Fitting a minibinder to the HEPN domain-containing protein pEK499-p136

The site on pEK499-p136, a HEPN domain-containing protein from Alphaproteobacteria, posed a mixed chemical problem. Its helices offered leucines and aromatic rings to be covered, but among them stood arginines, and nearby loops presented polar side chains and backbone. A binder had to bury the greasy surface without stranding the charges. All structures and binding effects described here were predicted by computer, not measured.

The target sequence: MIPNRFATEYPERCLQLLDALEPIAQDRDLFGTFSVMLASSILLVPWERASNRHPLNQEDGGGLQAALKKLEKQKWQAADFWAGNGPGEWRFSRIMGDPNEARDWQGEGGHPSFSVDANTIQRRSVGEVFRVLRNALAHGNIIYLDKDGVETGGARVQHIAFLSRYEENDEQRATAETYRLVTVREVDFLPFVRSWANWVVAHHEHDRELRVA

The starting 70-residue minibinder: MTIEEAKRLKEIARTLKEELPADYEYRRENYPDADDDDRETTHNLYVLQQFALSFMIVLLEEEIEELRKR

The predicted pose of the binder on its target:
């Protein structure tokens, strides 16, 4: 039984695996798959456990839960886990149209979803971005885009897109025909995953004494 | 990377994969779901985590075989 320390021990062990396997994944042209599906999924465990809705947070360290509640409300680009580094290139837009045809995606105000005018990332919180990431990963709604925001099927990937039916309230969710789109440059995603994991590890007090090398 | 290091990392991944069901079951029993979408999302993330760990094990097995050829 490991529920006491799993929220922090899992990220620590997964970070060791990530550090060791990243070069191997790069050499085999699996970097996109590795960075998106495997590393990010493994590192979301702390988010799931530390949310207000997860009962194990009190058992895994109340300090992490409090830090995550504060972090959730921070603006994405100013979040504490960046540790003063820039987040790289992220986008957040609400889109309409066929979710399977990236060229048909229309963003806020009727602008193309990949345009500057559709990008609302500057006003989005960590919680809003993570909700999209979580839902996209859970449903496999991940699209690879080229430098122009056109779907590539994996070749010449420049951006990774996460698509979610997340809405602001339950009434909109029941009737909505819109999606949330979060994108990041491929090269900026693993640095985010590492910054997040390091921040989580650094902020739990109880499990530091039990860390295994 | 040495063969001993790759084997140690593989054991880490295997142990995490073995421990993950207990964490998932504990969360499911003690975590009040907001709705059916929350329950489905939690389950799908668990499946993805299992798949991710299996993928890491495969990569490490292939690395061990490559190292044995050296």

The binder began as two helices joined by a loop. The first ran along target L17, R13, Y10 and F6 toward the loop around H54, and the second returned past target R134 and A138 to L21 and R28. Each design was made from the best so far, the parent, and compared with it.

The D23S swap, in the first helix, was computed to be unfavorable. The aspartate had lain against target F6 and formed a salt bridge with target R49. Serine only grazed target I2 and F6, and binder R27 lost touch with target H54. A short, neutral side chain was probably a poor substitute beside an arginine, and the parent stayed.

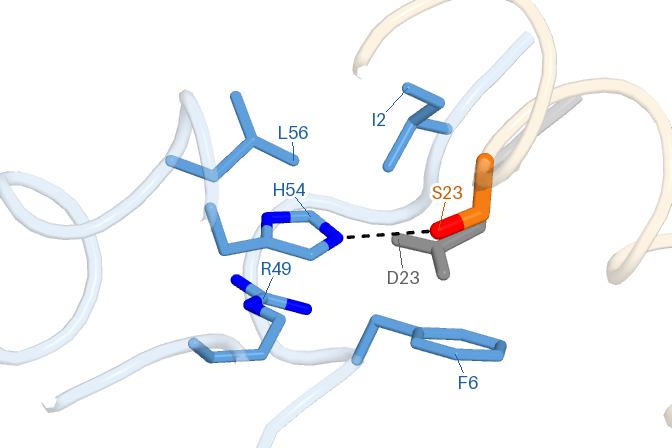
D23S near target F6, R49 and H54, with the old side chain in gray, the new one in orange and target residues in blue. Only one of the repeated predictions is pictured each time, with dashes for its possible hydrogen bonds; some don't hold up in repeat predictions, and the text doesn't count them.

With Y26L, a turn further along, the modelled interface improved. Tyrosine had rested against target L56 alone, whereas leucine also reached target I2 and H54. Binder E19 picked up target P3, while binder Y31 let go of target P55. Removing the bulky ring may have let this end of the helix settle more comfortably. This design became the parent.

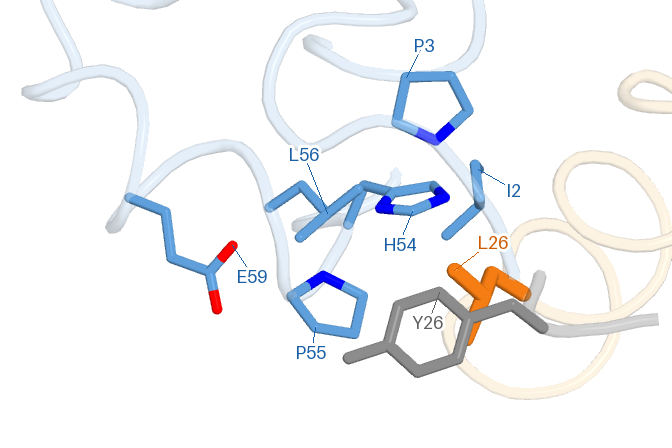
Y26L among target I2, H54, P55 and L56.

Combining E19Q, Y31K, L48K and Q49A gave a better predicted binder. In the first helix, Q19 stayed against target P3 and F6 but gave up the salt bridge to target R13. In the loop, where tyrosine had simply touched target N52, K31 hydrogen-bonded to that residue's backbone and lay along target R53. In the second helix, K48 kept target L137 and exchanged S40 for A138, while A49 traded a hydrogen bond to the target S40 backbone for contact with S41. No single swap could be credited, and all four passed into the new parent.

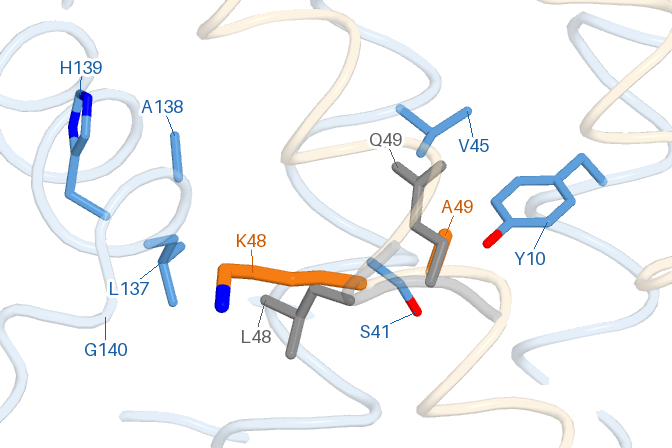
L48K and Q49A with target S41, V45, L137 and A138.

E62Q, late in the second helix, made no appreciable difference to the prediction. The salt bridge with target R28 became a hydrogen bond to the same arginine, suggesting that charge mattered little at this edge. The parent was kept.

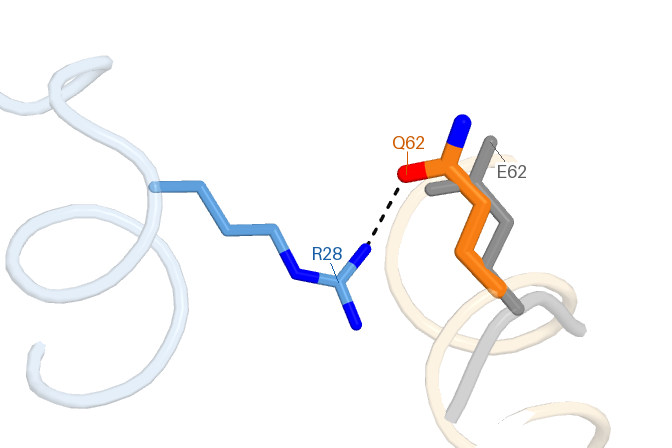
E62Q beside target R28.

For R27K, K31E, F55H and E62L together, the predicted effect was neutral. Binder R27 had sat close to the like charge of target R53, and lysine instead hydrogen-bonded to the backbone of target E48. E31 hydrogen-bonded to target N52 but left R53. In the second helix, H55 kept target F34 and lost M37, L62 merely brushed target R28, and binder D38 lost its salt bridge to target R53. Gains and losses may have cancelled, and none of the swaps was retained.

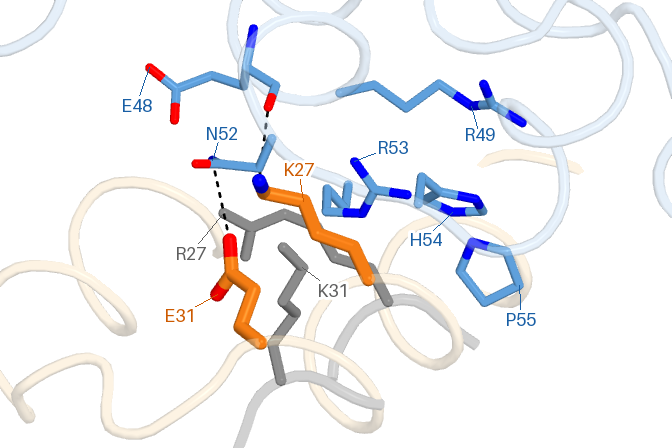
R27K and K31E near target E48, N52, R53 and H54.

The design carrying L9I, N30G, K31Q and F51Y was a poorer predicted binder. In the first helix, I9 held target A20 but lost L17, and glycine gave up the contact N30 had made with target P55. Q31 lost the backbone hydrogen bond to target N52, while position 51 skimmed target M37 with either ring. Binder D23 also parted from target F6 and R49. Any of these losses could have contributed, and the parent stood.

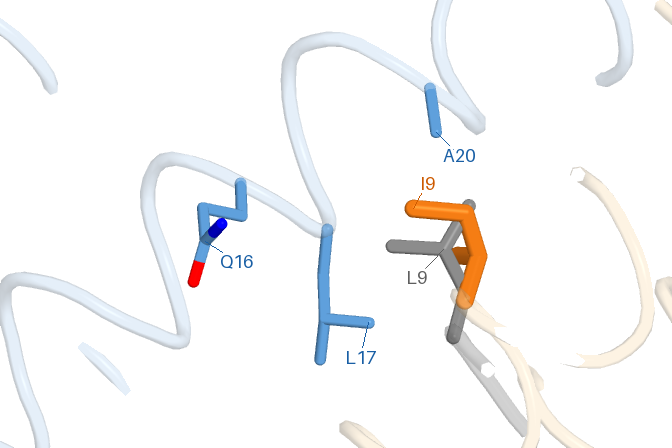
L9I opposite target Q16, L17 and A20.

N44L, in the second helix, left the modelled interface about as good as before. Leucine still touched target A138 but could not make the asparagine's hydrogen bond to its backbone, and binder T41 and K48 slipped off target A138 and L137, respectively. The hydrogen bond seemed dispensable, but the swap earned no place in the parent.

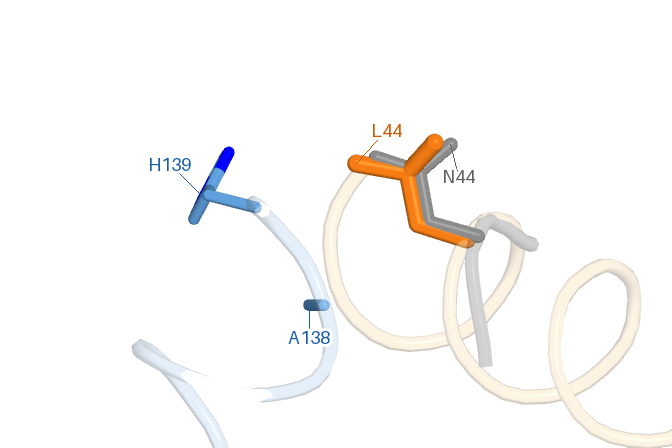
N44L beside target A138 and H139.

Tried alone, F51Y was computed to be neutral and was not kept. Phenylalanine had only just reached target M37, and tyrosine found no consistent partner. This suggested that the earlier setback involving F51Y owed more to its companion swaps.

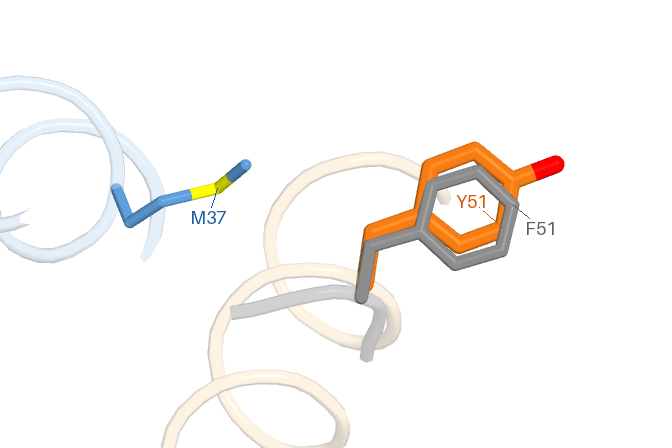
F51Y near target M37.

With M1F, L16I, L20K and A49S, the predicted effect was strongly negative. The binder could no longer be placed reliably, so there were no new contacts to read. In the parent, binder M1 had touched target A20, L16 had covered target Y10 and R13, L20 had covered target F6 and Y10, and A49 had sat against target S41. A charge facing the aromatic rings was a plausible culprit, though not an isolated one. The parent remained.

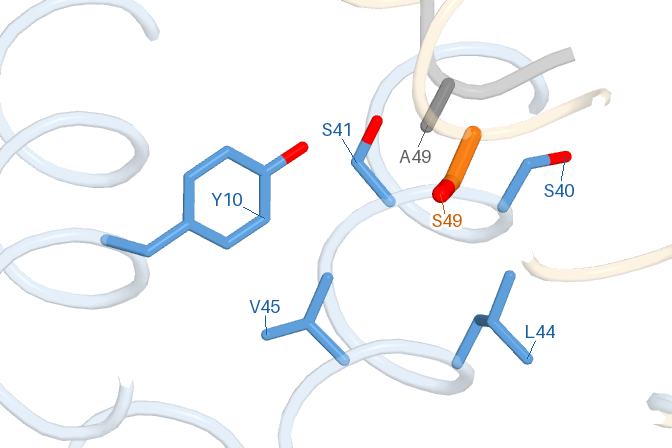
A49S with target Y10, S40, S41 and V45.

The modelled interface deteriorated sharply with D38P, M56L, L59G and E63D, all in the second helix, and no trustworthy binding arrangement emerged. Binder D38 had paired with target R53 and R134, and M56 had nestled among target L17, L21 and L38. Binder L59 had lightly met target L21 and R28, and E63 had leaned on target I24. Proline removed a well-partnered charge, and both proline and glycine can destabilize a helix, but the blame could not be divided. The design was dropped.

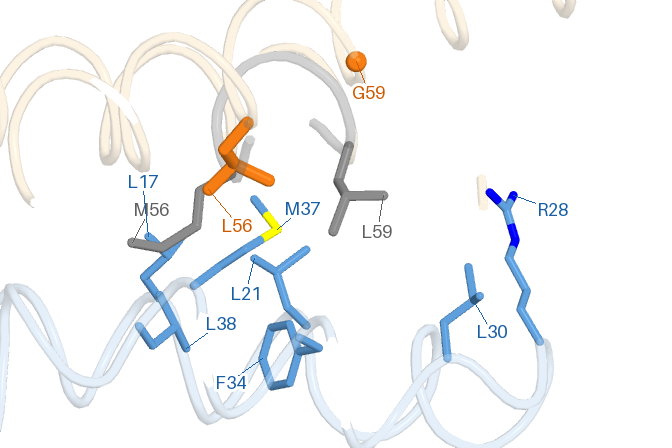
M56L and L59G near target L17, L21, R28 and L38.

R8K, L26A, K31Q and L59I together had no clear predicted effect, and the parent was unchanged. K8 lost the arginine's faint contact with target Q16. A26 only grazed target I2 and H54, where leucine had rested on I2 and P55. Q31 touched target N52 without the hydrogen bond, and I59 gained a contact with target I24. That alanine was tolerated, at least in this company, hinted that the benefit of Y26L had come partly from losing the tyrosine.

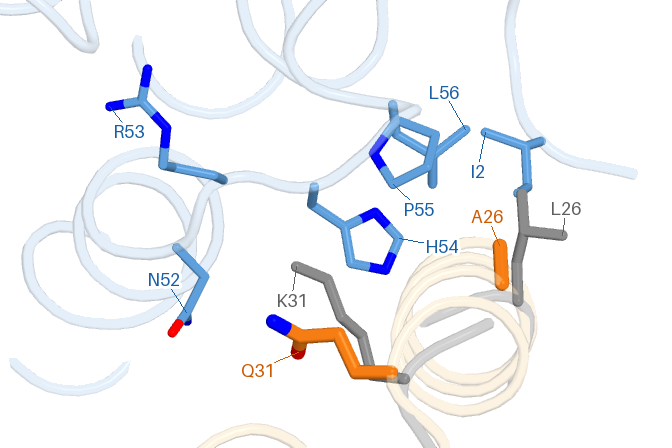
K31Q and L26A near target I2, N52, R53 and P55.

The loop swap K31R yielded an equivalent predicted binder and was set aside. Arginine hardly reached target N52 and made no hydrogen bond to its backbone, while binder R27 drew away from target R53. Relief of that like-charge pairing may have offset the loss, or the lysine's bond may simply have counted for little.

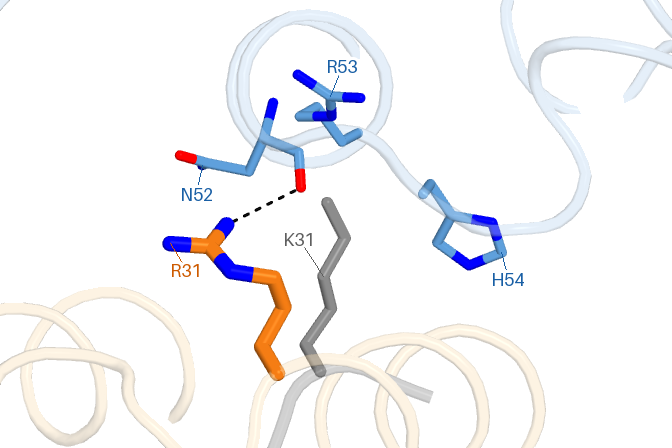
K31R beside target N52, R53 and H54.

L20R, in the first helix, was computed to be unfavorable. Leucine had covered target F6 and Y10, but arginine made no lasting contact with the target. The disturbance spread, as binder A22 left target I2 and binder D23 lost target F6 and its salt bridge to R49. A new hydrogen bond from binder E25 to target H54 did not make up for this. The aromatic patch apparently preferred a nonpolar partner, and the parent kept its leucine.

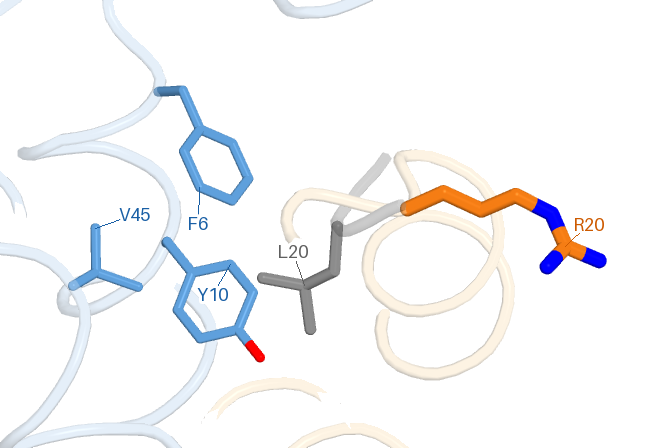
L20R facing target F6, Y10 and V45.

A13Q, L16I, L26M and M56E produced a far poorer predicted binder, with no dependable position on the target. Binder A13 had sat against target L17, L16 against target Y10 and R13, and L26 against target I2 and P55. Glutamine may have been too large for the alanine's space, and glutamate would have carried a charge into the target leucines around binder M56. L16I had now appeared in two badly affected designs, but never alone. The parent was retained.

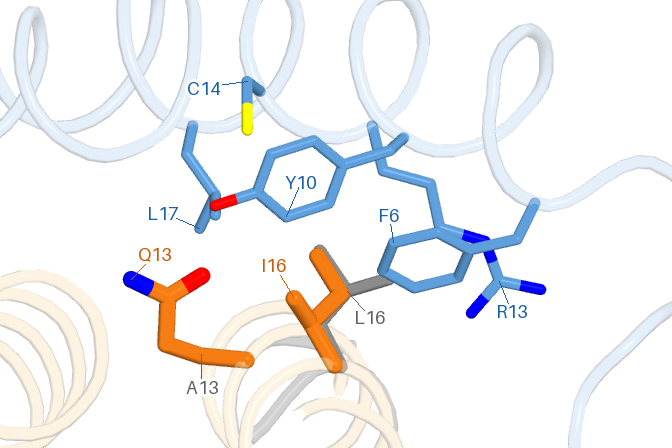
L16I and A13Q opposite target Y10, R13, C14 and L17.

For L20N, the predicted effect was severely negative. Asparagine is close to leucine in size, yet it made only glancing contact with target F6 and Y10. Binder A22 and D23 lost the same partners as with L20R, and new contacts from binder P21 and Y24 to target I2 did not compensate. Since a neutral amide also fared badly, the likely problem was the loss of hydrophobic cover rather than charge alone. The swap was discarded.

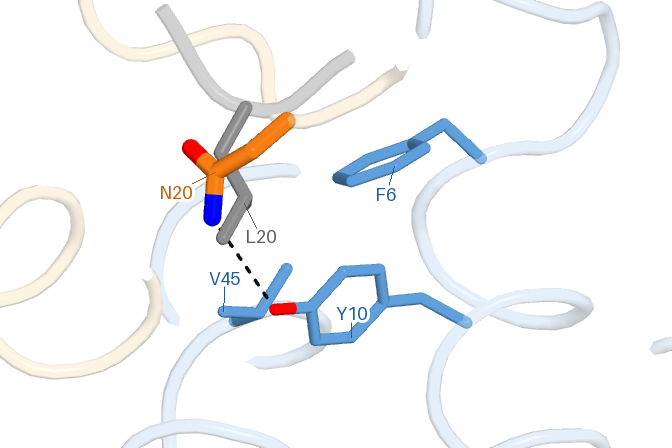
L20N facing target F6, Y10 and V45.

F55W, in the second helix, left the prediction essentially level and was not adopted. The larger ring kept target F34 and exchanged M37 for L30, so this patch seemed to have room for it without rewarding the extra bulk.

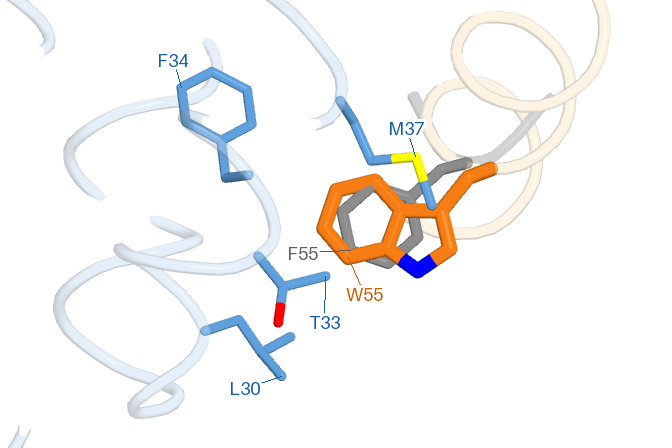
F55W among target L30, T33, F34 and M37.

The best design overall carried Y26L together with E19Q, Y31K, L48K and Q49A. It was a better predicted binder than the start, and its interface was modelled with confidence.

Its sequence: MTIEEAKRLKEIARTLKEQLPADYELRRENKPDADDDDRETTHNLYVKAQFALSFMIVLLEEEIEELRKR

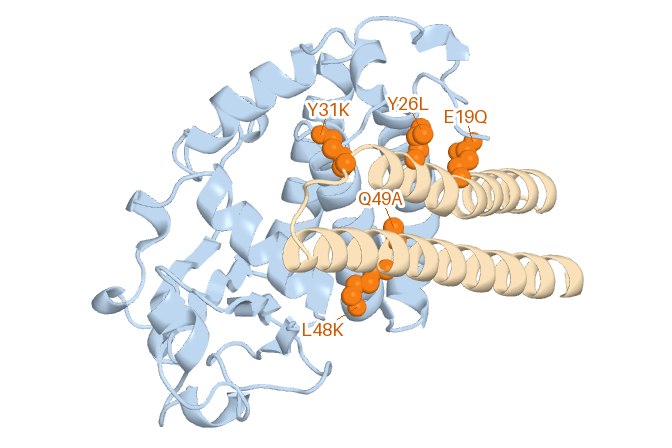
The final complex, with the target in pale blue, the binder in pale orange and side chains that differ from the start as orange spheres.

The predictions favored, most clearly, a hydrophobic side chain such as leucine at binder position 20, over target F6 and Y10, with aspartate at 23 to meet target R49. That salt bridge vanished in every poorer design whose contacts could be read. At 26, leucine was preferred to tyrosine. The best model also placed binder L9, A13 and M56 around target L17, L16 over target Y10, L45 against target L137 and A138, and D38 between target R53 and R134. Those positions were changed only in groups or not at all, so their individual importance was less certain.

Binder positions 31, 44, 51, 55 and 62 tolerated the single swaps tried without predicted gain. The things to avoid were a polar or charged residue at 20 and the loss of the carboxylate at 23. More tentatively, the predictions argued against a charge at 56, isoleucine at 16, and proline or glycine in the second helix.